Binding Sus1, a subunit of the Schizosaccharomyces SAGA complex, means covering the nonpolar side chains of a largely helical surface while also accommodating the charged and polar groups scattered among them. The binder here is a 76-residue miniprotein with four helices. All structures and binding outcomes below come from computational prediction, and none is measured.

Target sequence: MYDLIFSTKMTTEKIVEQLYETGDYERLANELEYKLESCGWTTQLRDYTRGIVNSDSKIDFQKLYESALQSATESIPDSVKMDLLKDIKTCVLKLANPPESANGGNKM

Starting binder: QTFTEAEIELIEELDEADEDDEEAQAEIEERHDLLAAANGKSFETVMIIQPFFRFMRSLYKKGGGSEEAAIELLRQ

Folding the sequences together gives this model.
């Protein structure tokens, strides 16, 4: 099973650069943040990270990053991830098939 | 001393952006940090870890650019 990115053979680094230039990178990031705030994820993350720093008086910022990253990403609701993937597909398809070279083929 | 292509791109982007625009400088650095953290993973992975990095960067800013202060704000 391949995602669309492998089908277009663009590197992740190139996609980030091009979507940043079009404004879609910031739009995707803002929409994701809004959805996560609306479902309480941001509050849960704050409570989770507060628990970590209160349990370890010597913790530093790098250790906090390392301790919380996996849990933070795993706690993102599947519905939010699916919405994101759908939007990503649309954006990446536009990069692979620019409007002047678009054809009548199916681009699903 | 030689720099990698990624380091050269970061330097060039920071040089081309308005150096007095702290938000633009921070956004460029955040993007490069996310690419490094993704470590060759998919773009979906970059976007999924993005909100956590944004949360941590917001905390760092609230601490006035001090990691110790940011942690202390979290304890409150």
């Amino acid at each position: 099973m391949y995602d669309l990115i492998f089908s277009t053979k663009m590197t992740t680094e190139k996609i980030v650069e091009q979507l940043y230039e079009t404004g879609d990178y910031e739009r995707l990031a803002n929409e994701l943040e809004y959805k996560l705030e609306s479902c309480g994820w941001t509050t849960q993350l704050r409570d989770y990270t507060r628990g970590i720093v209160n349990s370890d008086s010597k913790i530093d910022f790098q250790k906090l990053y390392e301790s919380a990253l996996q849990s933070a990403t795993e706690s993102i609701p599947d519905s939010v991830k699916m919405d994101l993937l759908k939007d990503i597909k649309t954006c990446v398809l536009k990069l692979a098939n620019p409007p002047e070279s678009a054809n009548g083929g199916n681009k699903m | 001393q030689t720099f990698t292509e990624a380091e050269i791109e970061l330097i060039e982007e920071l040089d081309e952006a308005d150096e007095d625009d702290e938000e633009a400088q921070a956004e460029i650095e955040e993007r490069h940090d996310l690419l490094a953290a993704a470590n060759g993973k998919s773009f979906e992975t970059v976007m999924i870890i993005q909100p956590f990095f944004r949360f941590m960067r917001s905390l760092y800013k609230k601490g006035g650019g001090s990691e110790e202060a940011a942690i202390e704000l979290l304890r409150q």

In the starting model, binder helix 3 runs along the nonpolar face of Sus1, helix 2 lies by target V16 and Y20, and helix 4 by target V53 and F61. Each mutant is made from, and compared with, the current lead, initially the starting binder. Substitutions always refer to the binder.

M47Y, in helix 3, is computed to be unfavorable. The methionine sits among target Y25, L28, A29, L84 and I88. Tyrosine keeps these partners and adds target L32, but binder F43 loses target Y25 and L28. The rigid ring may crowd its neighbor where a flexible chain fits comfortably.

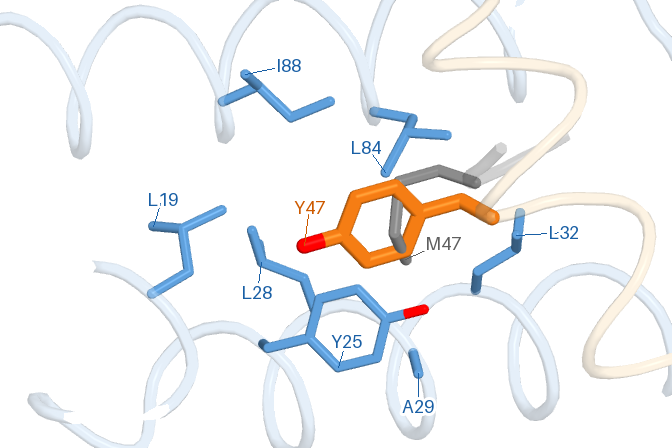
M47Y amid target Y25, L28, L32, L84 and I88, with the old side chain gray, the new one orange and target residues blue. Here and below, any dashes link polar atoms that lie close in one sampled model; the description keeps to bonds found in a majority of the models.

E27D+S42P makes little predicted difference, and the lead stays. Shortening the helix 2 glutamate removes both a hydrogen bond to target Y20 and a close approach to the like-charged target E26, while the loop proline finds target Y2. These gains and losses may cancel.

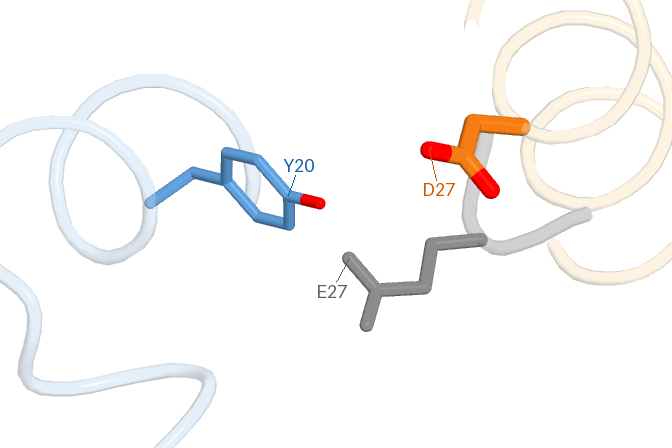
E27D beside target Y20.

S42Y+R75E underperforms in silico. The loop tyrosine rests against target T12, and the binder shifts position. In helix 4, R75 donates hydrogen bonds to the backbone of target V53, D56 and S57, whereas glutamate only touches V53. A carboxylate cannot donate to backbone carbonyls, a plausible cost, although the two substitutions are not separated.

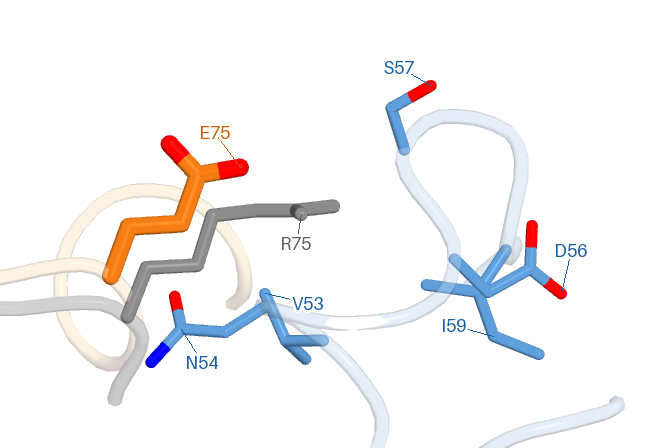
R75E near target V53, D56 and S57.

R31K+F53P+L74F is predicted to be severely damaging. The original side chains meet target V16 and Y20 (R31), Y65 (F53), and T49, R50 and V53 (L74). No reliable bound arrangement emerges for the mutant, so new contacts cannot be assessed. Proline in the middle of helix 3 is a natural suspect because it interrupts helical hydrogen bonding.

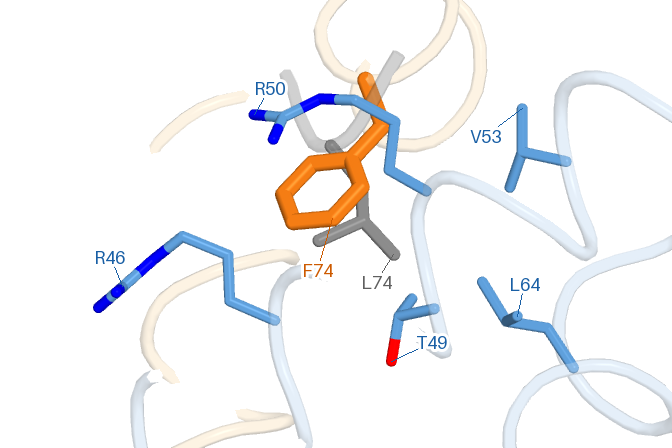
L74F with target T49, R50 and V53.

L74A is predicted to be tolerated, without displacing the lead. Alanine only grazes the target, giving up the leucine's packing against target T49, R50 and V53. That packing seems to contribute little.

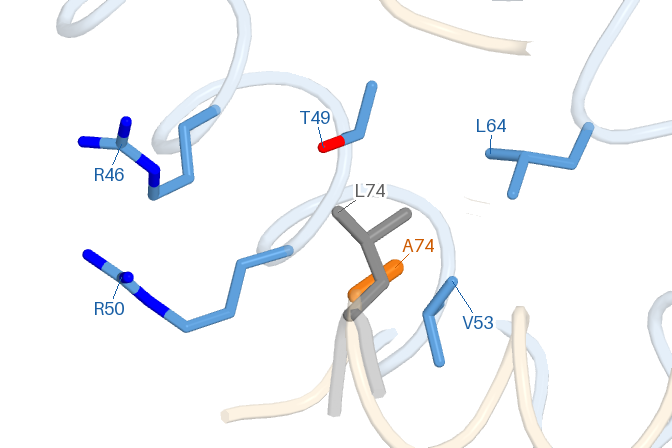
L74A with target T49, R50, V53 and L64.

E67Q, in helix 4, is computed to be strongly favorable and becomes the current lead. Both side chains lie against target F61, so the local contact does not explain the gain, though a neutral amide should be easier than a carboxylate to shelter beside an aromatic ring. Helix 1 also engages: binder T4 meets target Y65 and E66, and binder E7 hydrogen-bonds to Y65. Binder R31, meanwhile, loses target V16 and Y20.

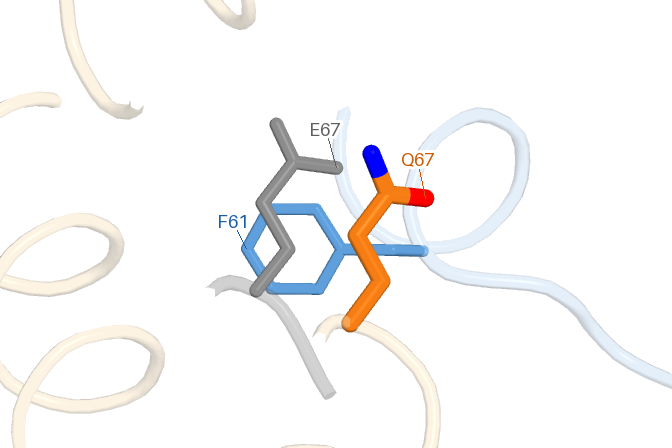
E67Q next to target F61.

E30Q outperforms the lead in silico and is carried forward. This helix 2 position touches target Y20 before and after. Glutamine keeps the shape while dropping the charge, which probably suits a spot beside a tyrosine ring and near the acidic target E17.

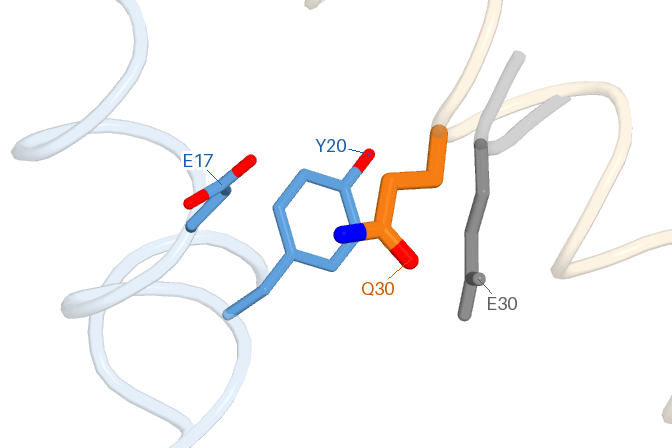
E30Q with target E17 and Y20.

Q30E+P51G+F52L is computed to be highly unfavorable. The restored glutamate no longer holds target Y20. In helix 3, proline packs against target L32, L36 and W41, while glycine merely brushes W41. Leucine keeps the phenylalanine's contacts with target Y65, L69 and A72 but misses L45 and A68. Undoing E30Q likely accounts for some of the loss, and an underfilled nonpolar core may add to it.

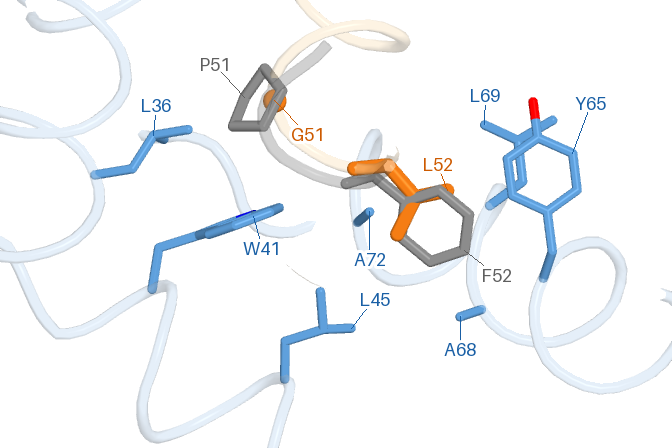
P51G and F52L facing target L36, W41, L45, Y65 and L69.

T4V+F43M is predicted to be advantageous, and both substitutions enter the lead. In helix 1, valine touches target Y65 and E66 where threonine touches Q62 and Y65. In helix 3, methionine retains target T12, I15, V16, Y25 and I88, losing only L19, and binder M47 gains target I88. A flexible chain may share this pocket more easily, but neither substitution is tested alone.

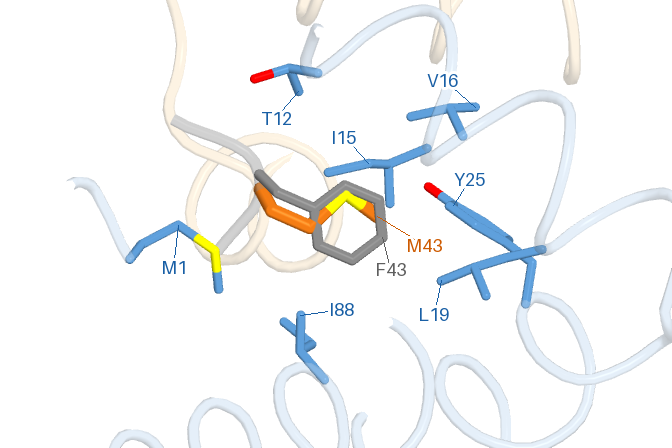
F43M among target T12, I15, V16, L19, Y25 and I88.

A37K+F52I+F55L underperforms badly in silico. The helix 2 lysine trades target T12 for V16 while keeping E13. Isoleucine at 52 gains target W41 but loses L45, Y65 and A68, and leucine at 55 loses target T42 and T49. Smaller side chains may leave gaps under helix 3, and lysine may be too bulky for the alanine's place.

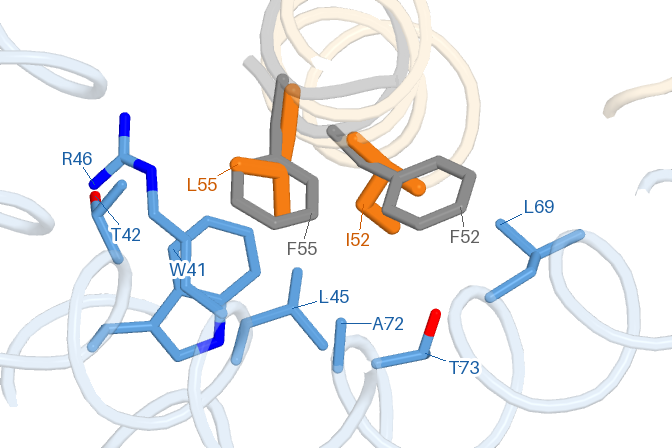
F52I and F55L with target W41, T42, L45, R46, L69 and A72.

I8E+M47K is predicted to do heavy damage. In helix 1, isoleucine covers target F61, Q62 and Y65; glutamate loses Y65 and hydrogen-bonds to the backbone of Q62. Lysine at 47 bonds to the backbone of target Y25 and loses I88. Both put charge into largely nonpolar surroundings, and the new bonds probably cannot repay the cost of shedding water.

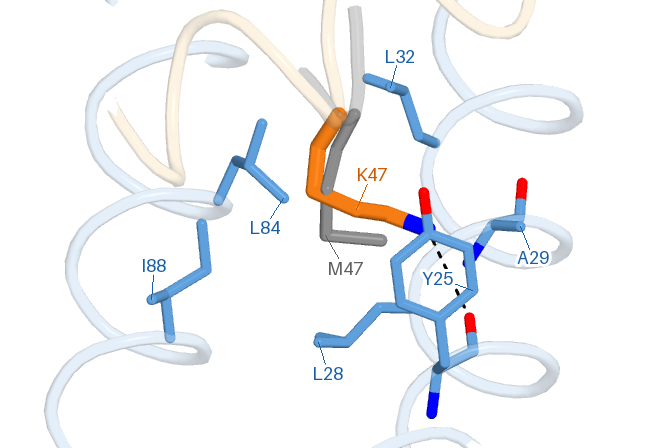
M47K surrounded by target Y25, L28, A29, L84 and I88.

E5I+E7K+E29R is computed to be unfavorable. Position 5 still touches target Q62, and position 29 remains at the fringe of target Y20. Lysine at 7 stays against target Y65 without the glutamate's hydrogen bond, and binder I11 loses that ring too. Helix 1 may be less well seated, but the contacts identify no single cause.

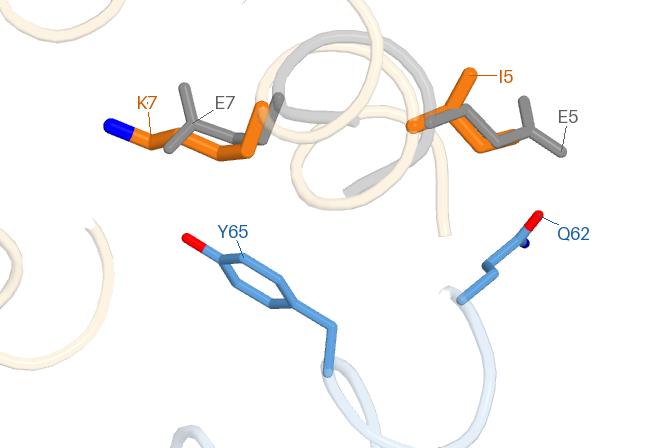
E5I and E7K beside target Q62 and Y65.

V4T+E7I+Q50V performs about as well as the lead in silico and is not adopted. Threonine adds target Q62 to the valine's contacts, and valine at 50, in helix 3, settles against target Y25, which glutamine only skims. Isoleucine at 7 touches target Y65 with no hydrogen bond, suggesting that this bond is dispensable or compensated.

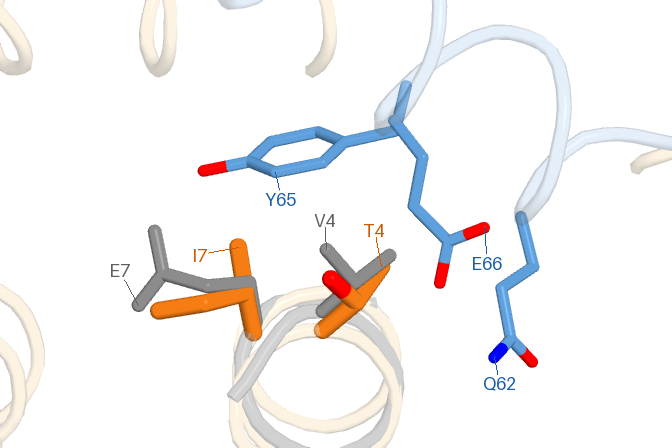
V4T and E7I with target Q62, Y65 and E66.

E7Q alone is computed to be neutral, leaving the lead unchanged. Glutamine stays on target Y65 but loses the hydrogen bond, so neither the bond nor the negative charge appears essential.

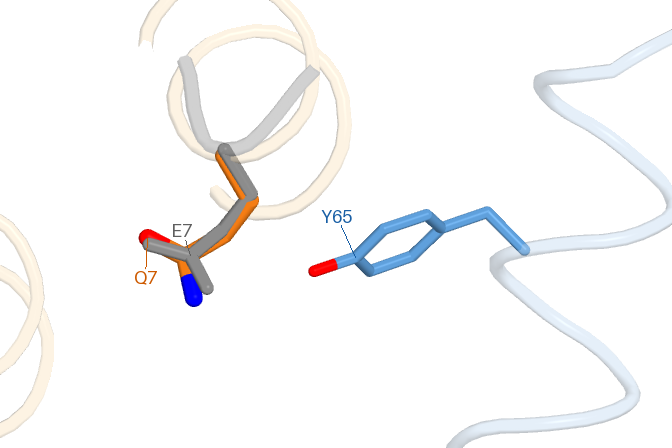
E7Q against target Y65.

R54Y+F55L+Y60R is predicted to be tolerated, though not retained. Along helix 3, tyrosine at 54 forfeits a salt bridge to target E33, leucine at 55 keeps target T42, L45 and R46 but not T49, and arginine at 60 still touches target F61. Tolerance of F55L here points toward A37K or F52I as the trouble in A37K+F52I+F55L.

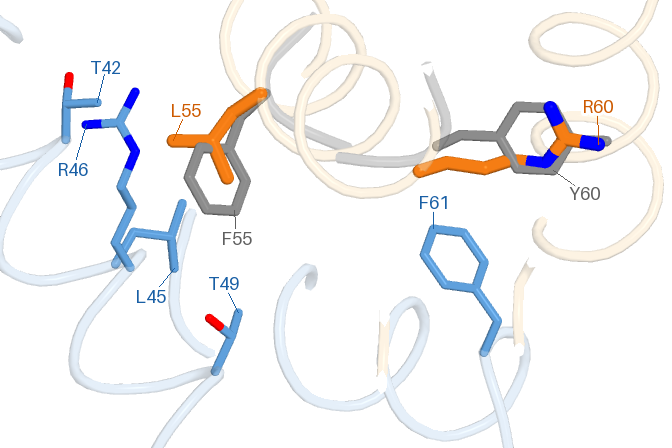
F55L and Y60R with target T42, L45, R46, T49 and F61.

A6E has no appreciable computed effect and is left out. Neither side chain at this helix 1 position makes lasting contact with Sus1, consistent with a site exposed to solvent.

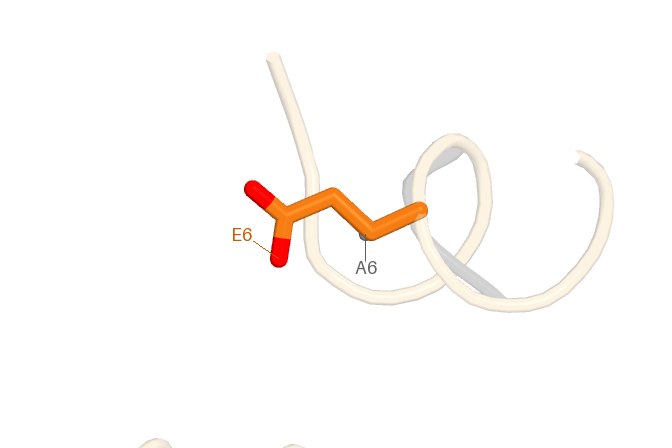
A6E, with no target residue near enough to be drawn.

V4T+E7Q+A17V outperforms the lead in silico and replaces it. Threonine now hydrogen-bonds to target Q62 and E66, which a valine side chain cannot do, and glutamine preserves the bond to target Y65. Loop position 17 has no steady target contact either way. The polar network is an appealing explanation, but V4T and E7Q each appear in earlier neutral mutants, so the credit belongs to the combination.

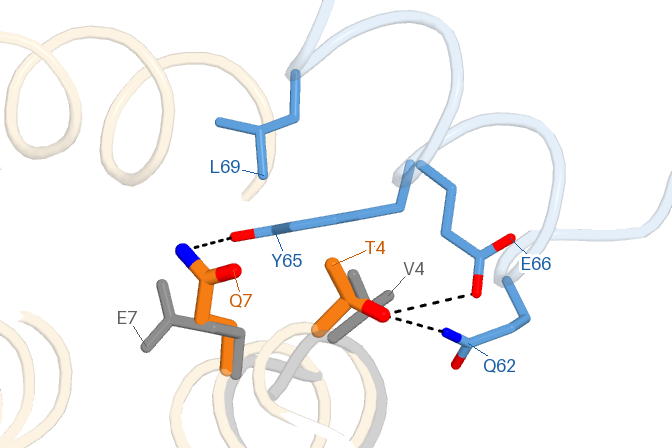
V4T and E7Q with target Q62, Y65, E66 and L69.

L34K is computed to be neutral and is not kept. The helix 2 leucine packs against target E13 and V16, whereas lysine forms a salt bridge with target E17. The ion pair apparently just offsets the lost packing.

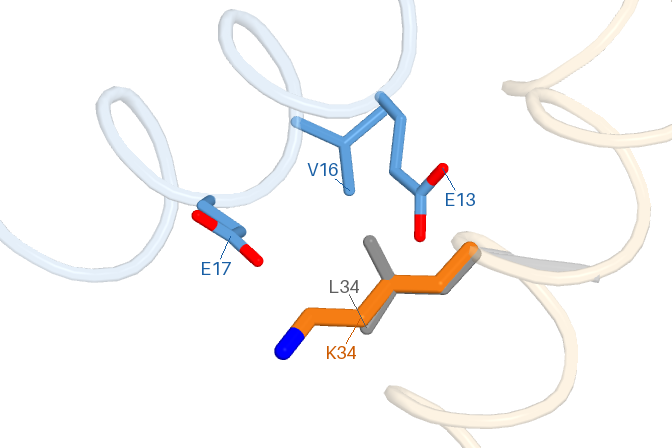
L34K near target E13, V16 and E17.

A37L+E44D is predicted to be very damaging. Leucine adds target V16 to the alanine's contacts with T12 and E13, and aspartate, in helix 3, still touches target L85. Elsewhere, binder T4 loses its hydrogen bonds and binder D33 leaves target Y20. Extra bulk at 37 may lever the binder out of place, as it may with lysine, but E44D could also contribute.

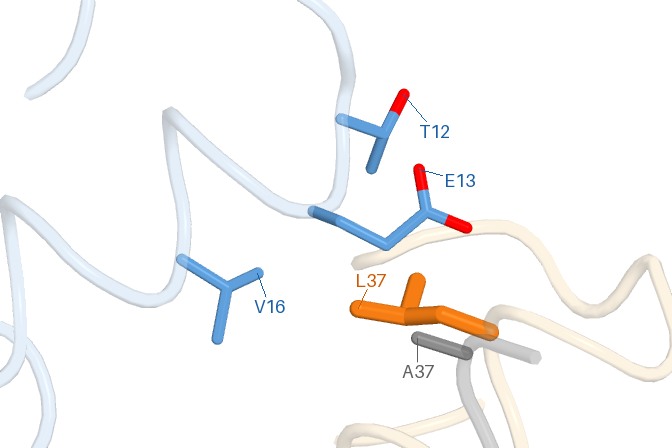
A37L with target T12, E13 and V16.

The best design is the lead reached with V4T+E7Q+A17V. It differs from the start by E7Q+A17V+E30Q+F43M+E67Q, with position 4 back at threonine. It far outperforms the starting binder in silico, and its interface is modelled with confidence.

Final binder: QTFTEAQIELIEELDEVDEDDEEAQAEIEQRHDLLAAANGKSMETVMIIQPFFRFMRSLYKKGGGSQEAAIELLRQ

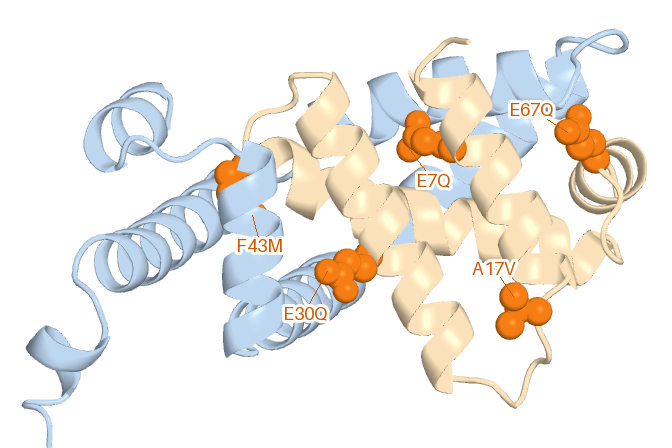
The final complex, with Sus1 pale blue, the binder pale orange and side chains that differ from the start as orange spheres.

The predictions favor a closely fitted nonpolar core on binder helix 3: flexible methionines at 43 and 47 around target Y25 and I88, proline at 51 against target L36 and W41, and phenylalanine at 52 between target L45, Y65 and L69. Around it, the clearest preference is for glutamine over glutamate at 67 and 30, against target F61 and Y20. The best model also has threonine at 4 and glutamine at 7 bonding to target Q62, Y65 and E66, isoleucine at 8 covering target F61 and Y65, and arginine at 75 reaching the backbone of target V53 and S57. Binder positions 6, 34 and 74 appear permissive.

The predictions disfavor tyrosine at 47. On the weaker evidence of combined substitutions, they also argue against charge at 8 or 47, smaller residues at 51 or 52, bulk at 37, proline at 53 and an acid at 75.